Today's target is a DUF465 domain-containing protein from Aeromonadaceae.

Target sequence: MTHTLAEEFPEHAEHITALKLNDEEFARLAREYHKVNHEIEGLEACNLPISDAEFESLKLRRLELKEQIYKGWFNGRG

Starting nanobody, numbered straight along the chain: QVQLVESGGGLVQAGGSLRLSCTASGRTDDIRIVAWFRQAPGKERDRVSAIYLPRGITWYHDSVKGRFTISRDNAKNTVYLQMNSLKPEDTAVYYCAAYDWSYGEDFTIEAYWGQGTQVTVSS

This is the structural model for those sequences.
Amino acid sequence: MTHTLAEEFPEHAEHITALKLNDEEFARLAREYHKVNHEIEGLEACNLPISDAEFESLKLRRLELKEQIYKGWFNGRG
Amino acid sequence: QVQLVESGGGLVQAGGSLRLSCTASGRTDDIRIVAWFRQAPGKERDRVSAIYLPRGITWYHDSVKGRFTISRDNAKNTVYLQMNSLKPEDTAVYYCAAYDWSYGEDFTIEAYWGQGTQVTVSS
């Protein structure tokens, strides 16, 4: 699987593991990010050519979740 | 395990209509995509339509757009292919396929196939 949170934030990979265990809001967003990422990767792996707009909407949702995680925990100043 | 059963095939005159059904049983909660394929004698199996169930997103091969409609009834665990304006070229065995995948760290995709239903369109 690609686009894992550890791959998107490699300098925070150990932090991600700890945050999933110790921060309920981070854990919630991480699960939602993972679910959306699985949707995208499953659709790609099955070669289902959904419309470009629908596929871009899923990718935008994944980016929005990544940005929320970045701003909340990885924006450099905890 | 998932089992798929197609029904609704038969003989129809050109210009006619048929509705195929694909009913799923077993562990159906994780099915994400249902697709209809067809295979004419001597040809490869081609995908004609699909539906991404979580969002209701549909897809159609260009050769069937405007004539075929895929839809679902979640209460019956059934996906339909409404086939209108049938042509002799639509003659084939029609198969449904279901794809599921897990949300775990180990990403896997499973594919399940029905046994097929014959559609014959006479001129």

Everything I say about structure or binding comes from computation, so treat each effect as a model's reasonable guess and not as something measured at the bench.

## Mutant 1: p.Tyr52Asn and p.Phe107His

Our first reference is the starting nanobody, and this mutant carries two edits, p.Tyr52Asn in CDR2 and p.Phe107His in CDR3. The short version for the pair: likely worse binding, so the reference stays. In the reference, the binder's Tyr52 hydrogen-bonds to the target's Glu39 and also rests against Leu43. The binder's Phe107 covers the target's Met1, His38, Glu41 and Gly42. Neither replacement gets a confident placement in the model. Both edits trade a large aromatic for something smaller or more polar, which probably costs contact area, though we can't divide the blame.

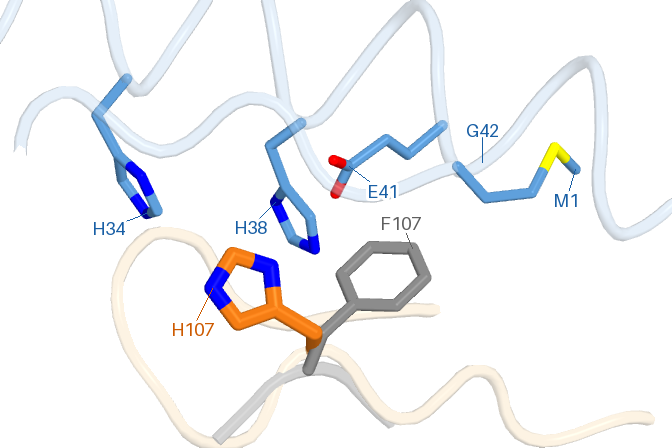
The p.Phe107His edit near target residues Met1, His34, His38, Glu41 and Gly42, with the old side chain in gray, the new one in orange and the target in blue. Here and below, any dashes link polar atoms that lie close in one sampled model; the discussion ignores those that don't recur across predictions.

## Mutant 2: p.Tyr52Arg and p.Arg55Phe

Both edits here sit in CDR2: p.Tyr52Arg and p.Arg55Phe. When you put them into the binder, predicted affinity for the target falls, and we keep the reference. The binder's Arg55 starts out in a salt bridge with the target's Glu39 and lies against Leu58, right beside Tyr52's own contact with Glu39. The model can't place either new side chain with confidence. Phenylalanine has no charge to offer Glu39, so the lost salt bridge is a plausible part of the cost. The new arginine next door evidently doesn't make up for it.

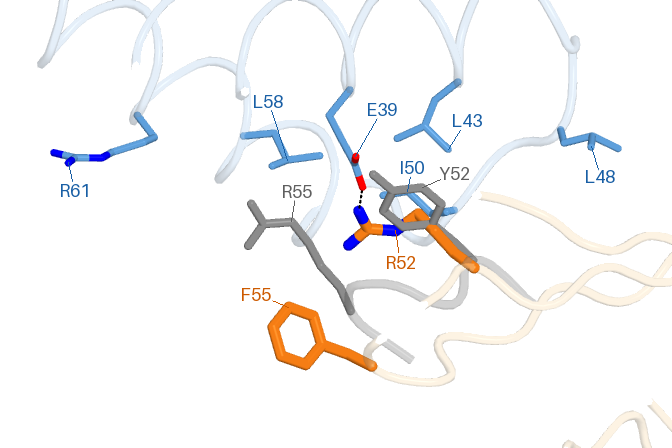
The p.Tyr52Arg and p.Arg55Phe edits near target residues Glu39, Leu43, Leu48, Ile50, Leu58 and Arg61.

## Mutant 3: p.Tyr52His and p.Phe107Val

We return to Tyr52 and Phe107, now with p.Tyr52His and p.Phe107Val. Against the target, this variant is predicted to perform worse than the reference, which therefore stands. The original contacts are the ones we met in the first mutant: Tyr52 on Glu39 and Leu43, Phe107 across Met1, His38, Glu41 and Gly42. Again, the new contacts are too uncertain to read. Valine is greasy but much smaller than phenylalanine, so it may simply cover less of this patch. Histidine's share of the loss stays unknown.

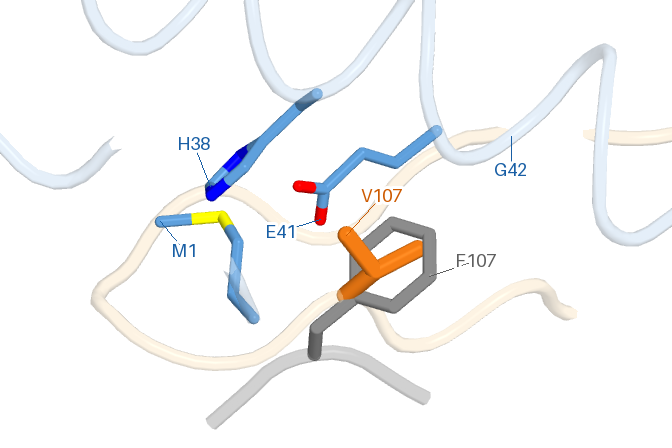
The p.Phe107Val edit near target residues Met1, His38, Glu41 and Gly42.

## Mutant 4: p.Ile57Phe and p.Gly104Arg

This mutant combines p.Ile57Phe in CDR2 with p.Gly104Arg in CDR3. The predicted effect on binding is positive, and both edits go into the reference. Ile57 sits against the target's Ile50 and Glu54, and Phe57 keeps both neighbors. Gly104 gives up its backbone hydrogen bonds to the target's His34 and His38, and Arg104 makes only light contact with His38. One reasonable inference is that the larger, aromatic Phe57 covers Ile50 better. But the edits arrive together, so neither can claim the gain.

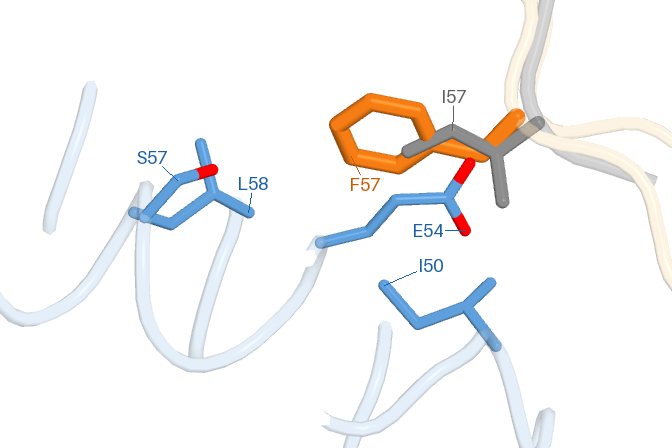
The p.Ile57Phe edit near target residues Ile50, Glu54, Ser57 and Leu58.

## Mutant 5: p.Tyr52Asp and p.Phe57Pro

Now CDR2 takes two edits, p.Tyr52Asp and p.Phe57Pro. For the binder in complex with the target, this is predicted to be a strongly affinity-reducing change, and the reference holds. Tyr52 leaves its place at the target's Glu39 and Leu43, and Phe57 leaves Ile50 and Glu54. No trustworthy position emerges for either replacement. Aspartate carries the same negative charge as Glu39, so repulsion is a likely contributor. Proline also removes an aromatic surface, and the two effects can't be separated.

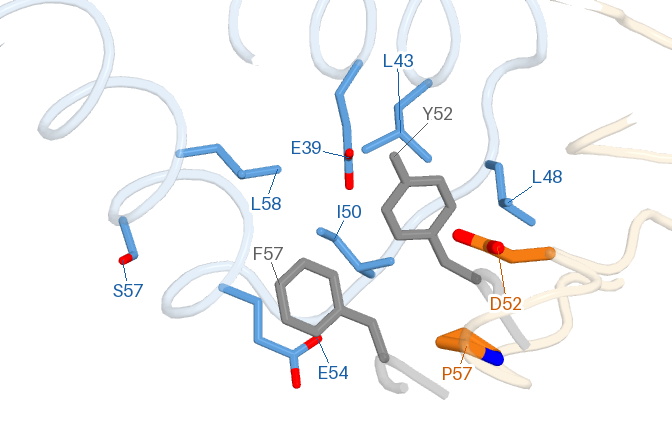
The p.Tyr52Asp and p.Phe57Pro edits near target residues Glu39, Leu43, Leu48, Ile50, Glu54, Ser57 and Leu58.

## Mutant 6: p.Tyr52Gly and p.Ile109Lys

Here we have p.Tyr52Gly in CDR2 and p.Ile109Lys in CDR3. If these were made, binding to the target would probably be badly compromised, so nothing changes in the reference. Glycine has no side chain to replace what Tyr52 does at Glu39 and Leu43. Ile109 normally sits against the target's Cys46, and a charged lysine is a poor match for that nonpolar contact. That chemistry fits the large predicted loss, although the model gives no firm contacts for either new residue.

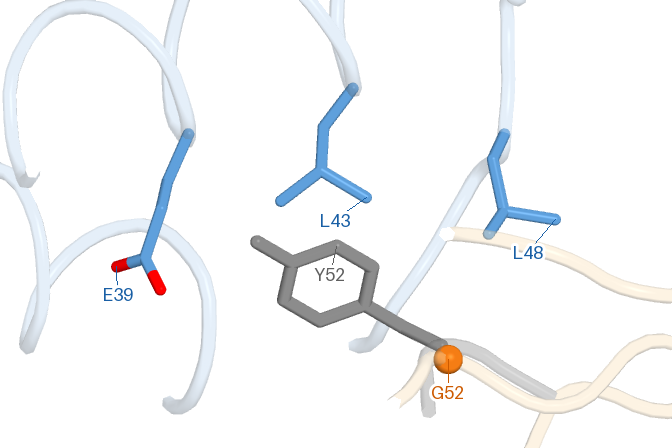
The p.Tyr52Gly edit near target residues Glu39, Leu43 and Leu48, with the variant laid onto the earlier design's pose.

## Mutant 7: p.Tyr52Gln and p.Ile109Met

The same two positions come back with gentler chemistry: p.Tyr52Gln and p.Ile109Met. The short version: likely much worse binding, and the reference is unchanged. Glutamine can still form hydrogen bonds, and methionine is still nonpolar, yet neither settles into a reliable contact. What glutamine lacks is tyrosine's aromatic ring, which may matter against Leu43. Ile109's contact with Cys46 is also in doubt, so the result belongs to the pair.

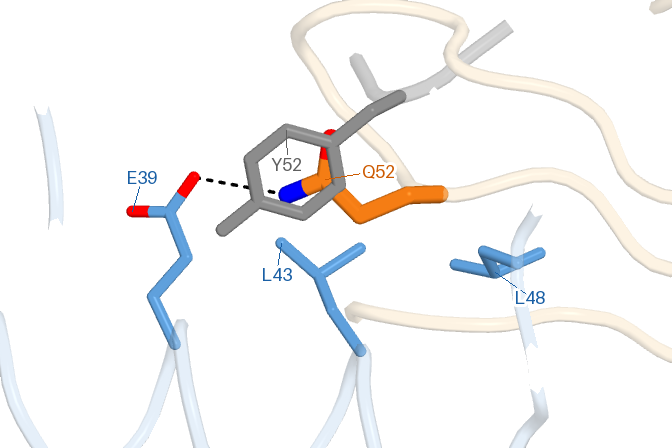
The p.Tyr52Gln edit near target residues Glu39, Leu43 and Leu48.

## Mutant 8: p.Arg55Gln and p.Arg104Lys

This mutant changes two arginines: p.Arg55Gln in CDR2 and p.Arg104Lys in CDR3. When you put them into the binder, predicted affinity for the target falls, and the reference stays put. Arg55 holds the salt bridge to the target's Glu39, while Arg104 only grazes His38. Both replacements are poorly defined in the model. Glutamine is polar but uncharged, so losing the salt bridge is the natural suspect. Lysine keeps its positive charge, and its contribution isn't isolated.

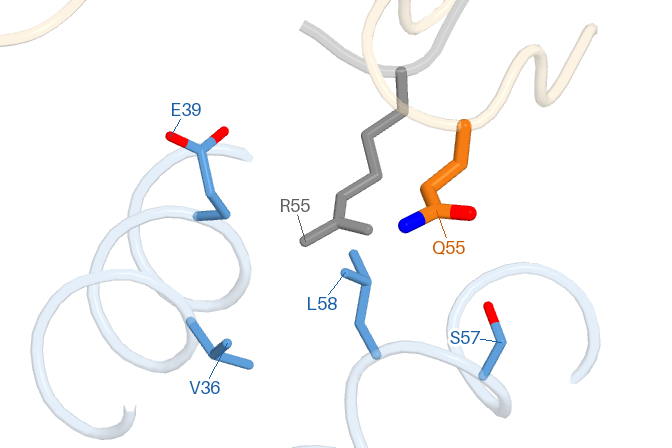
The p.Arg55Gln edit near target residues Val36, Glu39, Ser57 and Leu58.

## Mutant 9: p.Pro54Ala and p.Thr58Ile

Both edits are in CDR2, at its edge against the target: p.Pro54Ala and p.Thr58Ile. Against the target, the variant is predicted to perform better than the reference, and it becomes the new one. The direct contacts are thin. Residue 54 touches Glu39 lightly before and after, and Ile58 picks up only a faint contact with Glu54 where Thr58 had nothing steady. Elsewhere, the binder's Ile33 and Arg47 now reach the target's Pro49, Trp59 reaches Ile50, and Ile33 lets go of Leu48. These small shifts don't really explain the gain.

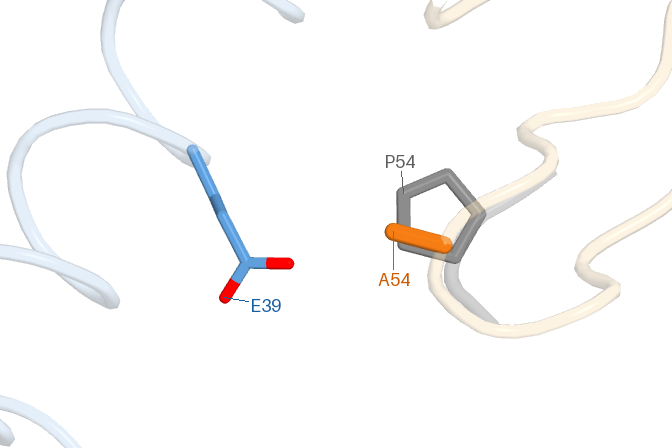
The p.Pro54Ala edit near target residue Glu39.

## Mutant 10: p.Phe57Arg and p.Trp59Val

We stay in CDR2 with p.Phe57Arg and p.Trp59Val. The predicted effect on binding is strongly negative, and neither edit is carried forward. In the reference, Phe57 lies against the target's Ile50, Glu54 and Leu58, while Trp59 covers Pro49 and Ile50. Neither replacement finds a confident position. The mutant swaps two aromatics for a charged residue and a much smaller one, so poorer cover of this largely nonpolar patch is a fair inference.

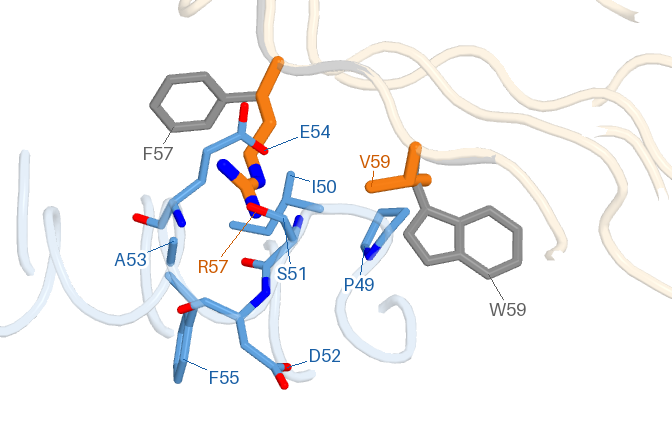
The p.Phe57Arg and p.Trp59Val edits near target residues Pro49, Ile50, Ser51, Asp52, Ala53, Glu54 and Phe55, with the variant laid onto the earlier design's pose.

## Mutant 11: p.Tyr103Met and p.Phe107Leu

Over in CDR3, we make p.Tyr103Met and p.Phe107Leu. For the binder in complex with the target, this is predicted to be an affinity-reducing change, so the reference remains. This time the contacts are readable. Met103 keeps the backbone hydrogen bond to the target's His34 and the contact with His38, but loses Lys35. Leu107 keeps His38 and Glu41, gains Gly42 and loses Met1. Binder residues Ile33, Arg47 and Trp59 also give up contacts around Pro49 and Ile50. Both edits remove an aromatic ring, which may be the common cost.

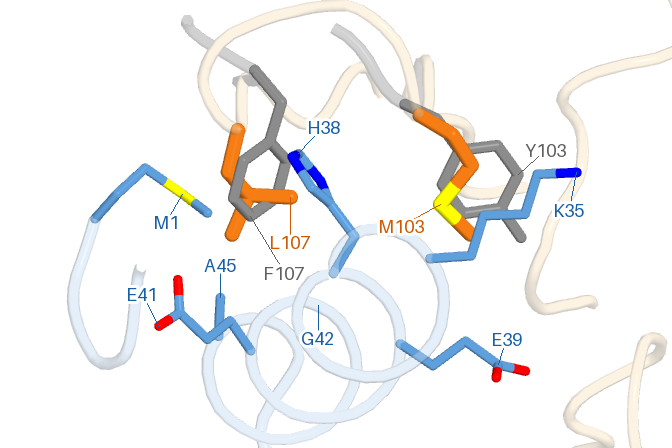
The p.Phe107Leu and p.Tyr103Met edits near target residues Met1, Lys35, His38, Glu39, Glu41, Gly42 and Ala45.

## Mutant 12: p.Trp101Asn and p.Ser102Ala

Next come two CDR3 neighbors, p.Trp101Asn and p.Ser102Ala. If these were made, binding would probably be badly compromised, and we keep the reference. Trp101 sits on the target's Gly42, and Ser102 uses its backbone to hydrogen-bond with His38. Neither new residue is placed confidently. Asparagine is far smaller and more polar than tryptophan, so lost surface cover probably contributes. Alanine's part is harder to judge, since the serine's listed hydrogen bond never involved its side chain.

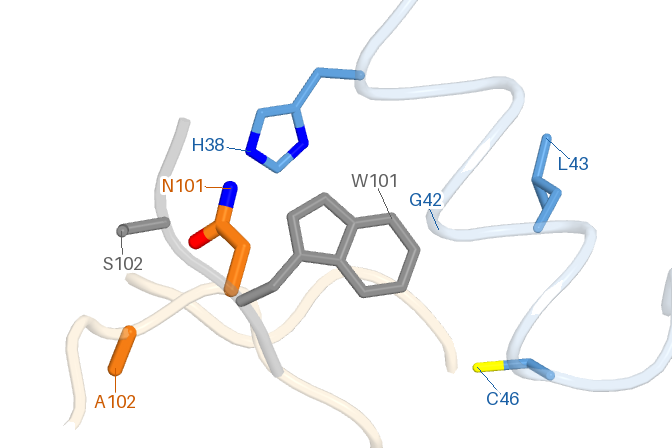
The p.Trp101Asn and p.Ser102Ala edits near target residues His38, Gly42, Leu43 and Cys46, with the variant laid onto the earlier design's pose.

## Mutant 13: p.Ser102Gly and p.Tyr103Trp

One step along the loop, we have p.Ser102Gly and p.Tyr103Trp. The short version: likely worse binding, with the reference kept. Gly102 loses the backbone hydrogen bond to the target's His38. Trp103 loses the one to His34, along with Lys35, and only brushes His38. Meanwhile, the binder's Trp101 gains Leu43 and Cys46, which evidently isn't enough. Tryptophan is aromatic but bulkier than tyrosine, so size may be the trouble at 103.

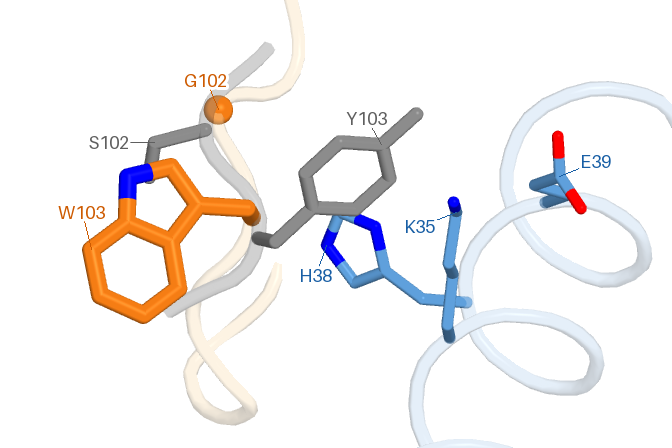
The p.Tyr103Trp and p.Ser102Gly edits near target residues Lys35, His38 and Glu39.

## Mutant 14: p.Ser102Arg and p.Phe107Trp

This CDR3 pair is p.Ser102Arg and p.Phe107Trp. When you put it into the binder, predicted affinity for the target falls sharply, and the reference survives. Yet Trp107 keeps Met1, His38 and Glu41 and adds Gly42 and Ala45. Arg102, however, loses the backbone hydrogen bond to His38. Further away, the binder's Ile33 loses Cys46 and Pro49, and Arg47 loses a hydrogen bond to the backbone of Cys46. More contact at one position doesn't guarantee a better complex, and the bulk added at both positions may be disruptive.

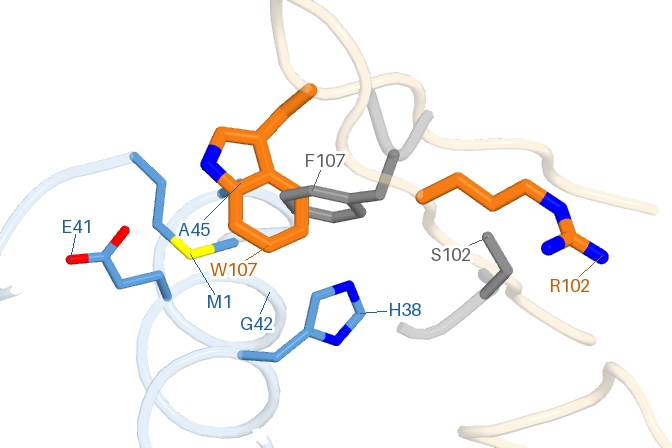
The p.Phe107Trp and p.Ser102Arg edits near target residues Met1, His38, Glu41, Gly42 and Ala45, with the old binder laid onto the new pose.

## Mutant 15: p.Ile33Val and p.Asp100Ser

Now p.Ile33Val in CDR1 joins p.Asp100Ser in CDR3. Against the target, this variant is predicted to perform better than the reference, so both edits are carried forward. Val33 keeps the target's Cys46 and Pro49 but drops Leu43, as you might expect from a slightly shorter side chain. Residue 100 has no steady target contact before or after, and Ile109 loses Gly42. On contacts alone, we'd see small losses, so the source of the gain stays open.

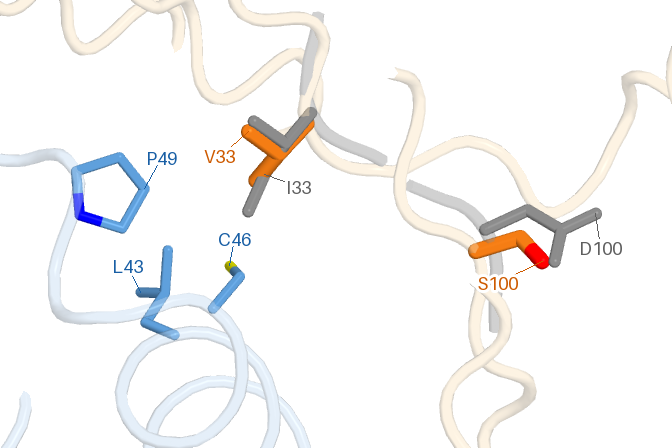
The p.Ile33Val and p.Asp100Ser edits near target residues Leu43, Cys46 and Pro49.

## Mutant 16: p.Tyr52Glu and p.Tyr103Lys

Two tyrosines change here: p.Tyr52Glu in CDR2 and p.Tyr103Lys in CDR3. The predicted effect on binding is strongly negative, and the reference stays. Glu52 still lies against the target's Leu43, but it now puts one negative charge close to another, Glu39. Lys103 loses Lys35 and touches His34 and His38 only lightly. Repulsion at Glu39 is a likely contributor. The binder's Val33 also lets go of Cys46 and Pro49, so the damage spreads beyond the edited sites.

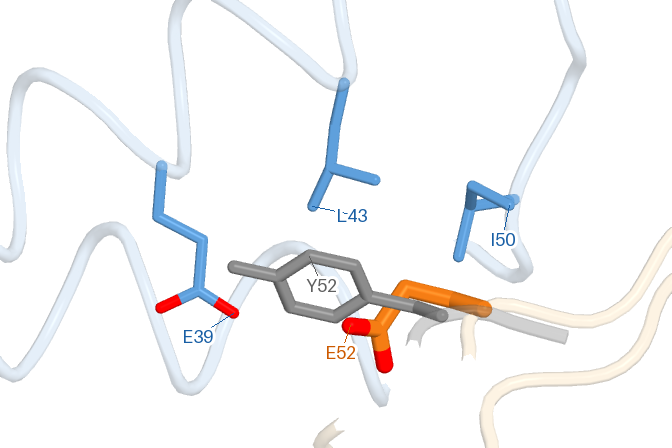
The p.Tyr52Glu edit near target residues Glu39, Leu43 and Ile50.

## Mutant 17: p.Tyr52Arg and p.Phe57Arg

CDR2 now receives two arginines, p.Tyr52Arg and p.Phe57Arg. For the binder in complex with the target, this is predicted to be a strongly affinity-reducing change, and we don't carry it forward. The target does have acidic residues here, Glu39 by Tyr52 and Glu54 by Phe57, so positive charge might look attractive. Even so, neither arginine settles confidently. Two aromatics are gone, and their contacts with Leu43 and Ile50 probably matter more than the added charge.

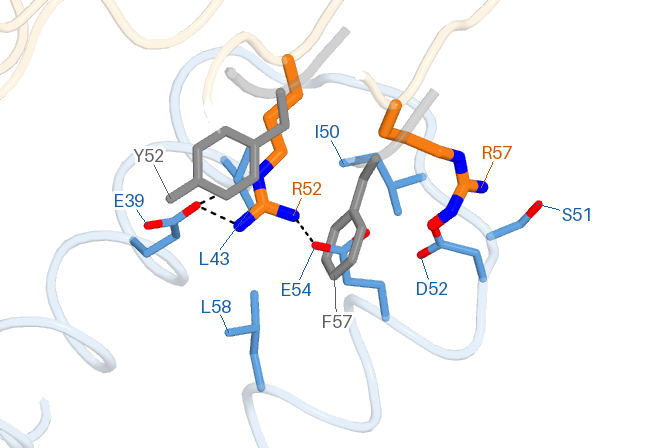
The p.Tyr52Arg and p.Phe57Arg edits near target residues Glu39, Leu43, Ile50, Ser51, Asp52, Glu54 and Leu58.

## Mutant 18: p.Arg55Trp and p.Ile109Phe

This mutant pairs p.Arg55Trp in CDR2 with p.Ile109Phe in CDR3. If these were made, binding would probably be compromised, and the reference is retained. Trp55 gains the target's Leu43, Ile50 and Glu54 but loses the salt bridge with Glu39 and the contact with Leu58. Phe109 keeps Ala45 and adds Cys46. The binder's Arg47 also loses hydrogen bonds to the backbone of Cys46 and Leu48. An uncharged tryptophan can't replace the salt bridge, which may outweigh the new contacts.

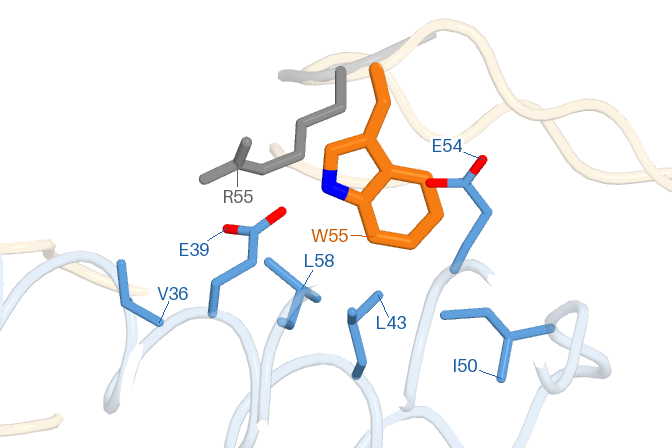
The p.Arg55Trp edit near target residues Val36, Glu39, Leu43, Ile50, Glu54 and Leu58.

## Where we end up

The overall best is the reference set by p.Ile33Val and p.Asp100Ser, which also carries p.Ile57Phe, p.Gly104Arg, p.Pro54Ala and p.Thr58Ile. It is predicted to bind far better than the starting nanobody, with moderate confidence in the modelled interface.

Final sequence: QVQLVESGGGLVQAGGSLRLSCTASGRTDDIRVVAWFRQAPGKERDRVSAIYLARGFIWYHDSVKGRFTISRDNAKNTVYLQMNSLKPEDTAVYYCAAYSWSYREDFTIEAYWGQGTQVTVSS

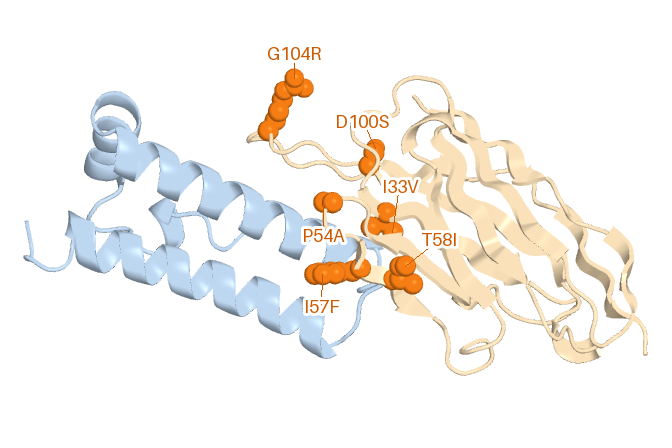
The whole final complex, with the target in pale blue, the binder in pale orange, and the side chains that differ from the start as orange spheres.

## What this target wants from a binder

The predictions favor an aromatic CDR2 surface with one well-placed positive charge. Keep Tyr52 facing the target's Glu39 and Leu43: every replacement tried there came out worse, whether acidic, basic, polar or absent, though always alongside another edit. Keep Arg55 for its salt bridge with Glu39, since all three uncharged substitutes sat in losing pairs. Phenylalanine at 57 and tryptophan at 59 suit the patch around Pro49 and Ile50, where arginine or proline at 57, or valine at 59, appeared only in much weaker mutants.

In CDR3, the predictions favor Trp101, Tyr103 and Phe107 over everything tried in their place. At 107, neither smaller side chains nor a larger tryptophan helped. Ile109 wants to stay as it is, with lysine the clearest chemical mismatch. Ser102 is best left alone too, though its partners blur that lesson.

Valine at 33, alanine at 54, isoleucine at 58, serine at 100 and arginine at 104 all came in with winning pairs, so they're worth keeping, but none has proved itself alone. Above all, avoid negative charge near Glu39, avoid stripping aromatics from the interface, and don't assume that extra contacts at one position mean better binding.